Side-chain replacements in a minibinder against a Bacillales Nudix hydrolase

The target was a Nudix hydrolase domain-containing protein from Bacillales.

Target sequence: MIHINKNVRTSGAYVMYKNLFVFQVGPTSKGDTLGVVRLGGHKEDEETAVETAKREVREEATIDITILSSPSTYYKQNWNAQSKKIKVKNEINPILIIDSPDETLSIMYMAYSENEPTPSSETNGLLLLSVSDIRLICSKEITLNDYIKQGGIAILKEKMDKELILQPFPQLLFLAEFLKEDPVLLQKFLN

Starting minibinder sequence: MPLTDEQIAEVLDWLAHALESEEGRRRFEEWLRRHKFKTVDDFLQGIRDFLFDNPFVGARGRR

Modelled complex:
Amino acid sequence: MIHINKNVRTSGAYVMYKNLFVFQVGPTSKGDTLGVVRLGGHKEDEETAVETAKREVREEATIDITILSSPSTYYKQNWNAQSKKIKVKNEINPILIIDSPDETLSIMYMAYSENEPTPSSETNGLLLLSVSDIRLICSKEITLNDYIKQGGIAILKEKMDKELILQPFPQLLFLAEFLKEDPVLLQKFLN
Amino acid sequence: MPLTDEQIAEVLDWLAHALESEEGRRRFEEWLRRHKFKTVDDFLQGIRDFLFDNPFVGARGRR
Repeated sequence: MIHINKNVRTSGAYVMYKNLFVFQVGPTSKGDTLGVVRLGGHKEDEETAVETAKREVREEATIDITILSSPSTYYKQNWNAQSKKIKVKNEINPILIIDSPDETLSIMYMAYSENEPTPSSETNGLLLLSVSDIRLICSKEITLNDYIKQGGIAILKEKMDKELILQPFPQLLFLAEFLKEDPVLLQKFLN
Repeated sequence: MPLTDEQIAEVLDWLAHALESEEGRRRFEEWLRRHKFKTVDDFLQGIRDFLFDNPFVGARGRR
């Protein structure tokens, strides 16, 4: 039995705003790509996974979110493992649990915001991704400029290099796979 | 499942950039204390996972 709050290392959320998914965008440590990174981060103090997700989203995107309990929870032993559906008995069920060799967990929730996200002082920028944007970014190497030219919504701080390739990180890659493989569950969240 | 030579070079270069920052080094040392890896491939995959958990540490232009 998985005990989320006893083992949580990171927690975040797939935040929907007007049927768009909110992700961070910014240069990686290496600086040769722009990472497209989930909203979320490391647990602090005695937080629950839900508390961590809400705090991180507030700190990164300047919004308060409503977390949605997922009817199904996907489990991955690591990022390379095939996902499998599991049952979790919590008040609020995440959509994704990623395990690790040290037995700590990375958690992702589905969530919703009625308010427009904006990058905080700690955040380089945000992308508001449609389903088609997610498919494009995860299937082709495109620059931030290419994404904007085709109608993608970005909320950027100054001095972001738009000629860098967008690199989808693992949580975005999972979302792309989920949207492709489980459209019935997706529809429960989008309307 | 194993990383290619090009992927290994990319991961190690990315790690080098992350470790230039004091915070990146501190986080990596804590990560090292918590993990025991049985193979080189598992270790390299673990490093990549660490970098994905810490995507912006040490990035130029951060405030």

Every structure and every shift in binding described here came from computation, and none was checked by experiment.

The first candidate made two replacements in the binder, P55N and A59L, and was a far poorer predicted binder than the start. P55, in a loop, had rested against the target's V37 and F169 and shared a backbone hydrogen bond with its S29, while A59 had only grazed target residues P27 to S29. The candidate could not be placed reliably on the target. Trading a rigid, nonpolar ring for a polar amide was the likelier cause, although the two changes were not separated. The starting sequence remained the working design.

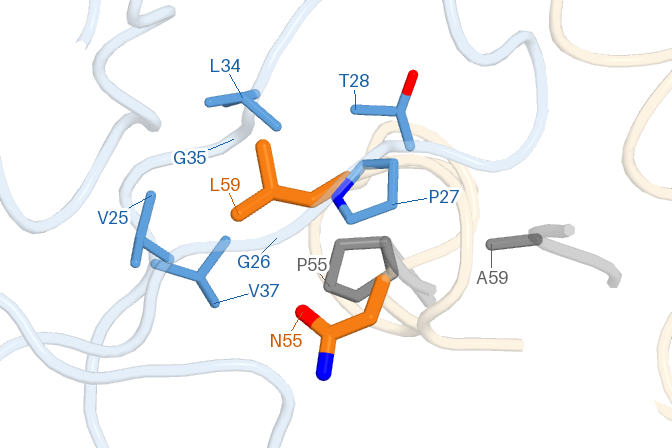
P55N and A59L are overlaid on the earlier pose near target P27, T28 and V37, with old side chains gray, new ones orange and target residues blue. These views use one predicted model apiece and draw its polar contacts as dashes; the text goes by what most predictions agree on, which may be fewer bonds.

With D49M and F52L, both in the binder's third helix, predicted affinity was essentially unchanged. D49 had hardly reached the target's W79, whereas methionine lay against its R9 and S100. Leucine kept the contacts F52 had made with target F169 and P170, suggesting that an aliphatic side chain could also cover this nonpolar patch. Some packing was gained elsewhere, but binder R48 lost its hydrogen bond to target N80. Neither replacement was kept.

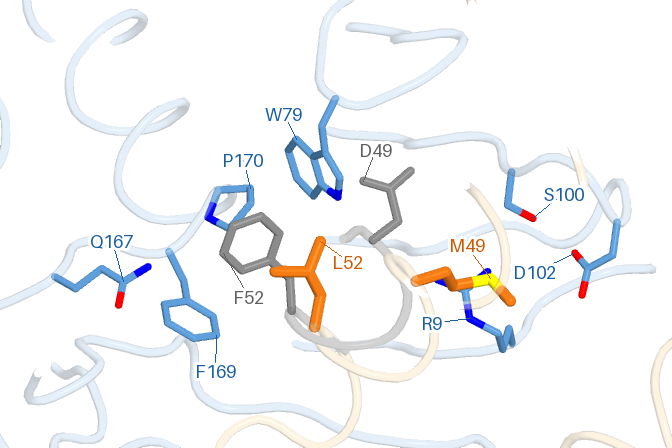
D49M and F52L are shown with target R9, W79, S100, F169 and P170.

Next came M1P with A18F, and predicted affinity increased. At the binder's N-terminus, methionine had made no lasting contact, and proline just brushed the target's N80. In the first helix, A18 had scarcely reached target S29, and the larger phenylalanine settled against it. Binder D42 and F56 also gained packing, on target P101 and V25 respectively. A closer fit may have helped, but neither replacement could be credited alone. Both entered the working design.

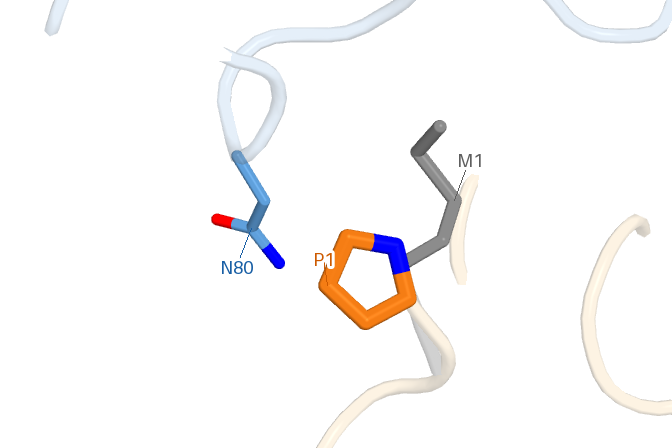
M1P is shown beside target N80, with the old binder overlaid on the new pose.

The candidate carrying F18M and P55M was far inferior by the score. Beforehand, F18 had leaned on the target's S29 and P55 on its V37 and F169; afterwards, no dependable binding arrangement emerged. Both a polar and a nonpolar substitute for P55 had now accompanied a large loss. That suggested a need for proline's shape and restraint of the backbone, though each substitute had come with another change. The working design stayed as it was.

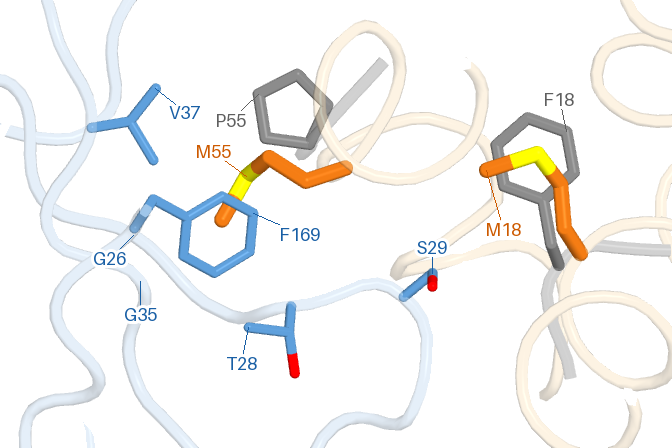
F18M and P55M are shown with target S29, V37 and F169.

D49S, on its own, gave a better predicted binder. The aspartate had skimmed the target's W79, S100 and P101, and serine was just as loosely associated with its R9 and W79. Binder F18 even lost its packing against target S29, so the contacts did not explain the gain. One possibility was that a carboxylate here had paid for shedding water without getting a salt bridge in return. Serine was carried forward.

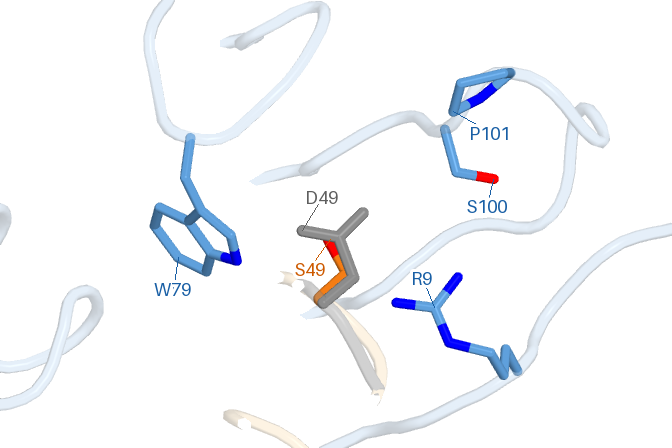
D49S is shown among target R9, W79, S100 and P101.

Pairing E10D with G61P left predicted affinity about where it had been. E10 had lacked a steady partner, and the shorter aspartate formed a salt bridge with the target's K30. Binder H17, however, lost its packing on that lysine, while binder F18 regained target S29. Neither glycine nor proline at position 61 held on to the target. The gains and losses may have cancelled, and the pair was set aside.

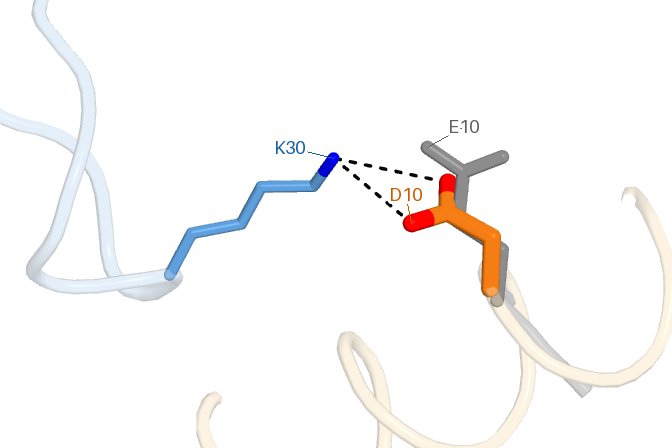
E10D is shown next to target K30.

W14R together with S49N was superior by the score. In the first helix, W14 had hydrogen-bonded to the target's S29 and lain against its K30 and F169. Arginine kept the K30 contact, gave up the other two and formed a salt bridge with target D32, a job suited to its long chain and charged tip. N49, like the serine, made only glancing contacts. Elsewhere, binder V57 gained a backbone hydrogen bond to target S29, and binder Q45 and D53 gained packing while A59 lost some. The salt bridge was a plausible source of the improvement, but it was not tested alone. Both replacements joined the working design.

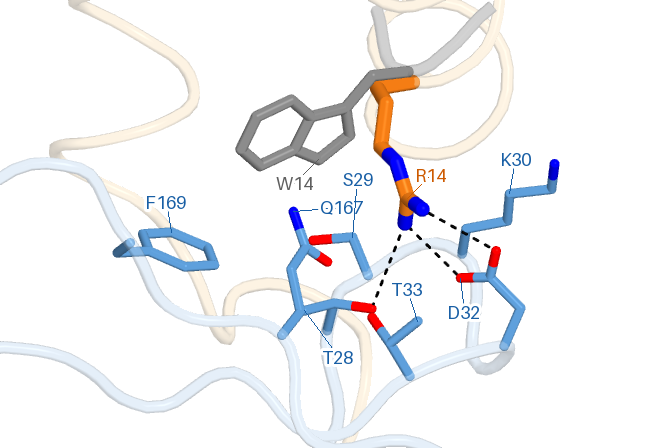
W14R is shown with target S29, K30, D32 and F169.

Predicted affinity decreased sharply with F56L and R60S. The ring of F56 had spread across the target's Q24, V25, G26 and V37, all in strands, whereas R60 had held no stable contact. No trustworthy complex was obtained for the candidate. Suspicion fell mainly on F56L, since a flat ring can cover the shallow surface around a glycine in a way that branched leucine may not. Neither change was adopted.

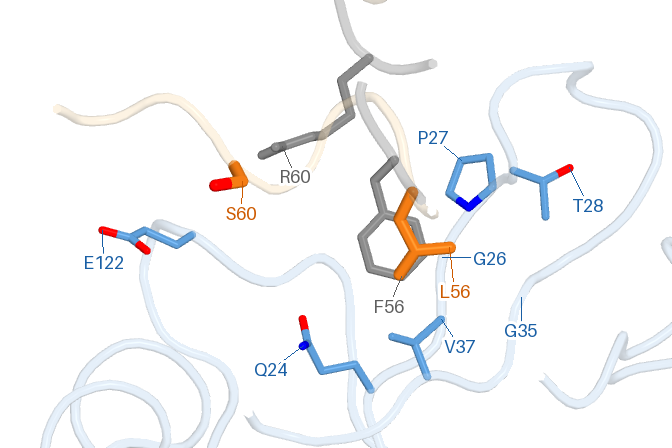
F56L and R60S are shown with target Q24, G26, V37 and E122.

R60S appeared again with D42F, and this candidate was a poorer predicted binder. Phenylalanine sat against the target's P101, as the aspartate had, and position 60 stayed free. Meanwhile binder P2 lost its backbone hydrogen bond to target N80, and binder Q45 came away from target N78. The bulky ring may have nudged the binder off that loop, though a contribution from R60S could not be excluded. The pair was dropped.

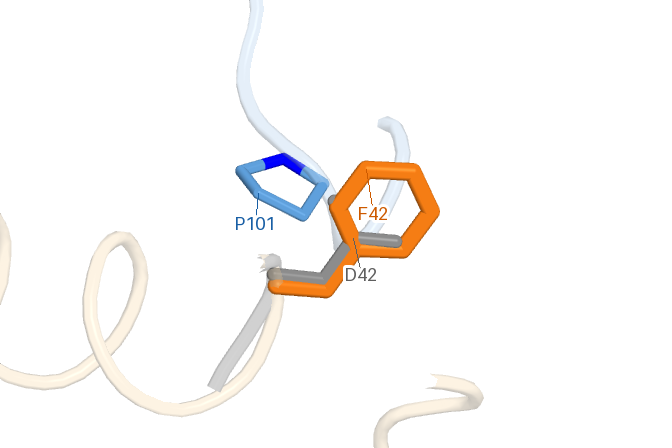
D42F is shown beside target P101.

The single replacement F52Y was about level with the working design by the score. Tyrosine met the same target residues as phenylalanine, namely W79, F169 and P170. The ring apparently did the work, and the added hydroxyl was tolerated without benefit. Phenylalanine stayed.

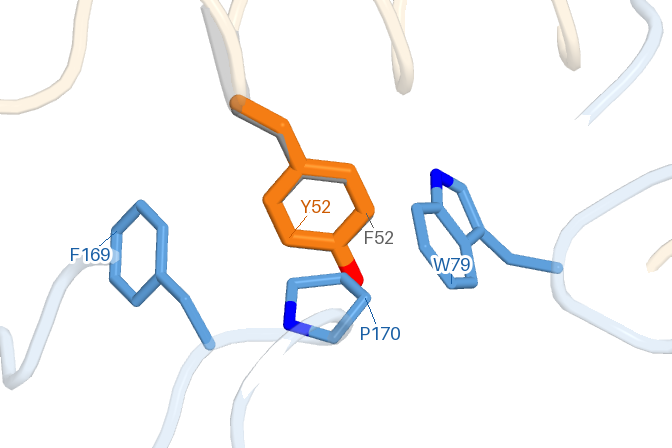
F52Y is shown with target W79, F169 and P170.

R60M made no appreciable difference to predicted affinity. Neither arginine nor methionine at this loop position engaged the target steadily, which probably explained why the charge was dispensable. The result also fitted the idea that the losses seen with R60S owed more to its companions. The working design kept R60.

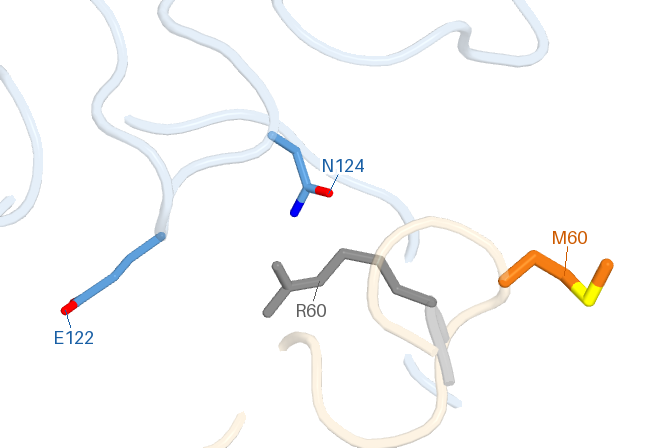
R60M is shown with target E122 and N124.

Combining F52Q with V57M produced a much poorer predicted binder. Glutamine hydrogen-bonded to the target's W79 and still touched its P170, but the ring's packing against W79 and F169 was gone. M57 merely grazed target S29, where V57 had made a backbone hydrogen bond. Binder P1, P2 and Q7 also lost contacts with target N80 and A81. A polar side chain seemed a poor match for the nonpolar patch, but either replacement could have contributed, and both were discarded.

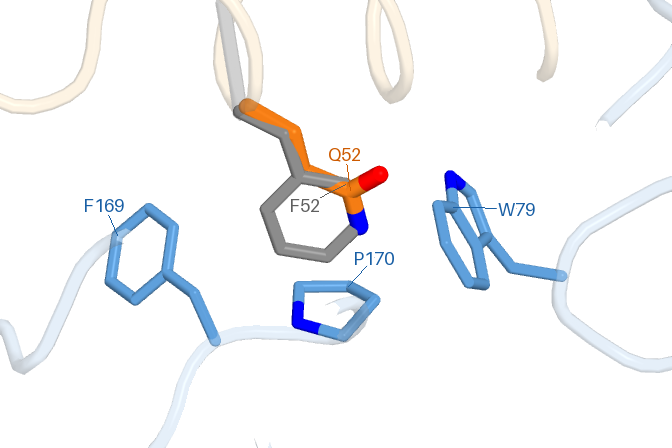
F52Q is shown with target W79, F169 and P170.

With D13S, the candidate was a comparable predicted binder. The aspartate's salt bridge to the target's K30 became a hydrogen bond from serine. A neutral polar partner therefore seemed enough for that lysine at this position. D13 was retained.

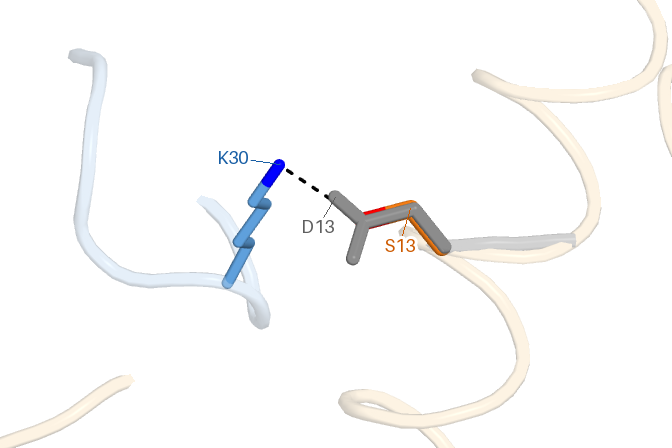
D13S is shown next to target K30.

R48Y decreased predicted affinity. Arginine had reached from the third helix to hydrogen-bond with the target's N80. Tyrosine lay against target W79 instead, and binder F52 lost its own contact with that tryptophan. The new ring may have competed with F52 while sacrificing a useful polar link, and a new backbone hydrogen bond from binder P1 to target N78 evidently did not make up the difference. Arginine remained.

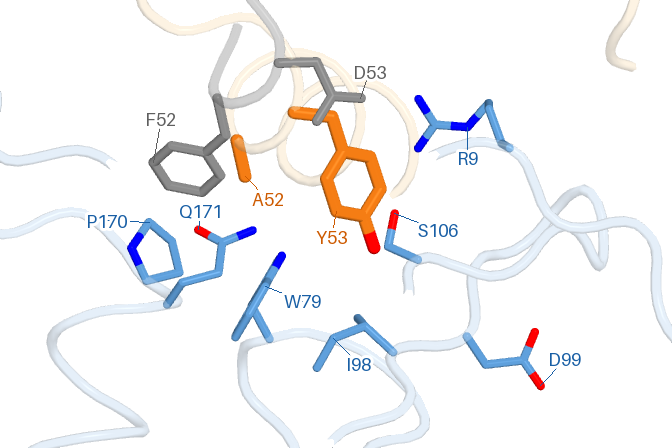
D53Y and F52A are shown with target R9, W79, I98 and P170.

The candidate with F52A and D53Y, which in the order of testing came just before R48Y, was far inferior to the same working design by the score. F52 had covered the target's W79, F169 and P170, while D53 had paired with its R9 and rested against its H42. The candidate had no convincing placement on the target. Alanine removed most of a nonpolar anchor, and tyrosine put a bulky neutral ring where a charge had been, so either could have caused the loss. Neither was kept.

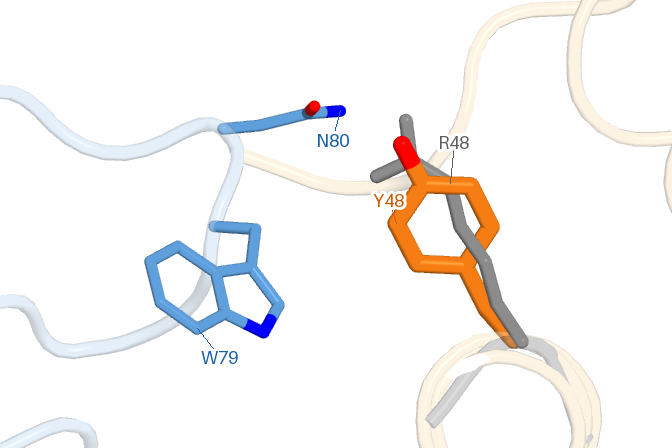
R48Y is shown with target W79 and N80.

P1T with D53S yielded a poorer predicted binder. Threonine preserved proline's contacts with the target's N80 and A81 and added a hydrogen bond to its N78. Serine reduced the salt bridge with target R9 to a hydrogen bond and no longer lay against target H42, and binder F52 parted from target W79. The weakened pairing with R9 was the more obvious suspect, though it was not isolated. The working design was left unchanged.

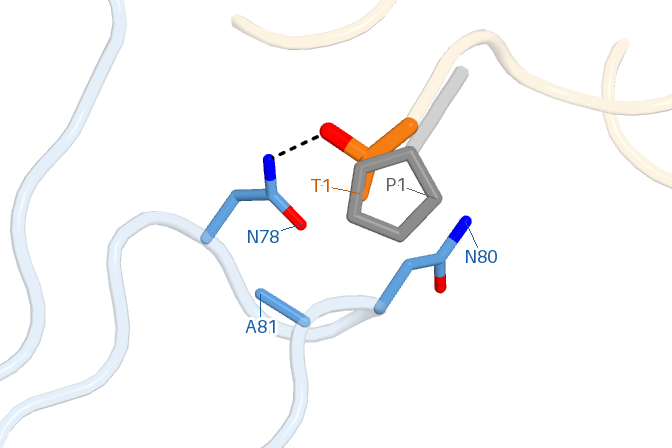
P1T is shown with target N78, N80 and A81.

The best design overall was the one that emerged from W14R and S49N. It differed from the start by M1P, W14R, A18F and D49N, was a far better predicted binder, and had a confidently modelled interface.

Final sequence: PPLTDEQIAEVLDRLAHFLESEEGRRRFEEWLRRHKFKTVDDFLQGIRNFLFDNPFVGARGRR

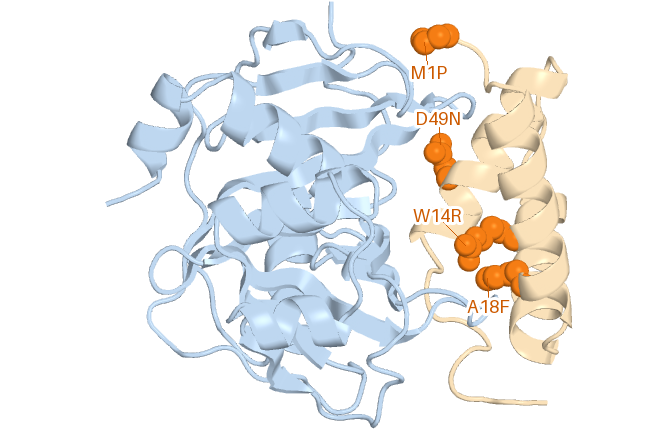
The whole final complex is shown with the target pale blue, the binder pale orange and the side chains that differ from the start as orange spheres.

Taken together, the predictions favored a nonpolar centre built on three binder positions: an aromatic ring, or perhaps leucine, at 52 against target F169 and P170; proline at 55 against target V37 and F169; and phenylalanine at 56 across target Q24 to G26. Around that centre they favored aspartate at 53 for target R9, arginine at 48 for target N80, a polar partner at 13 for target K30, and a small neutral polar residue in place of aspartate at 49. Arginine at 14, facing target D32, belonged to the favored design along with P1 and F18, although each arrived as half of a pair. Binder positions 60 and 61 appeared to matter little.

The predictions disfavored tyrosine at 48 directly. With the caution due to paired replacements, they also argued against removing P55, shrinking F56, making position 52 tiny or strongly polar, taking the charge from 53, or putting a bulky ring at 42.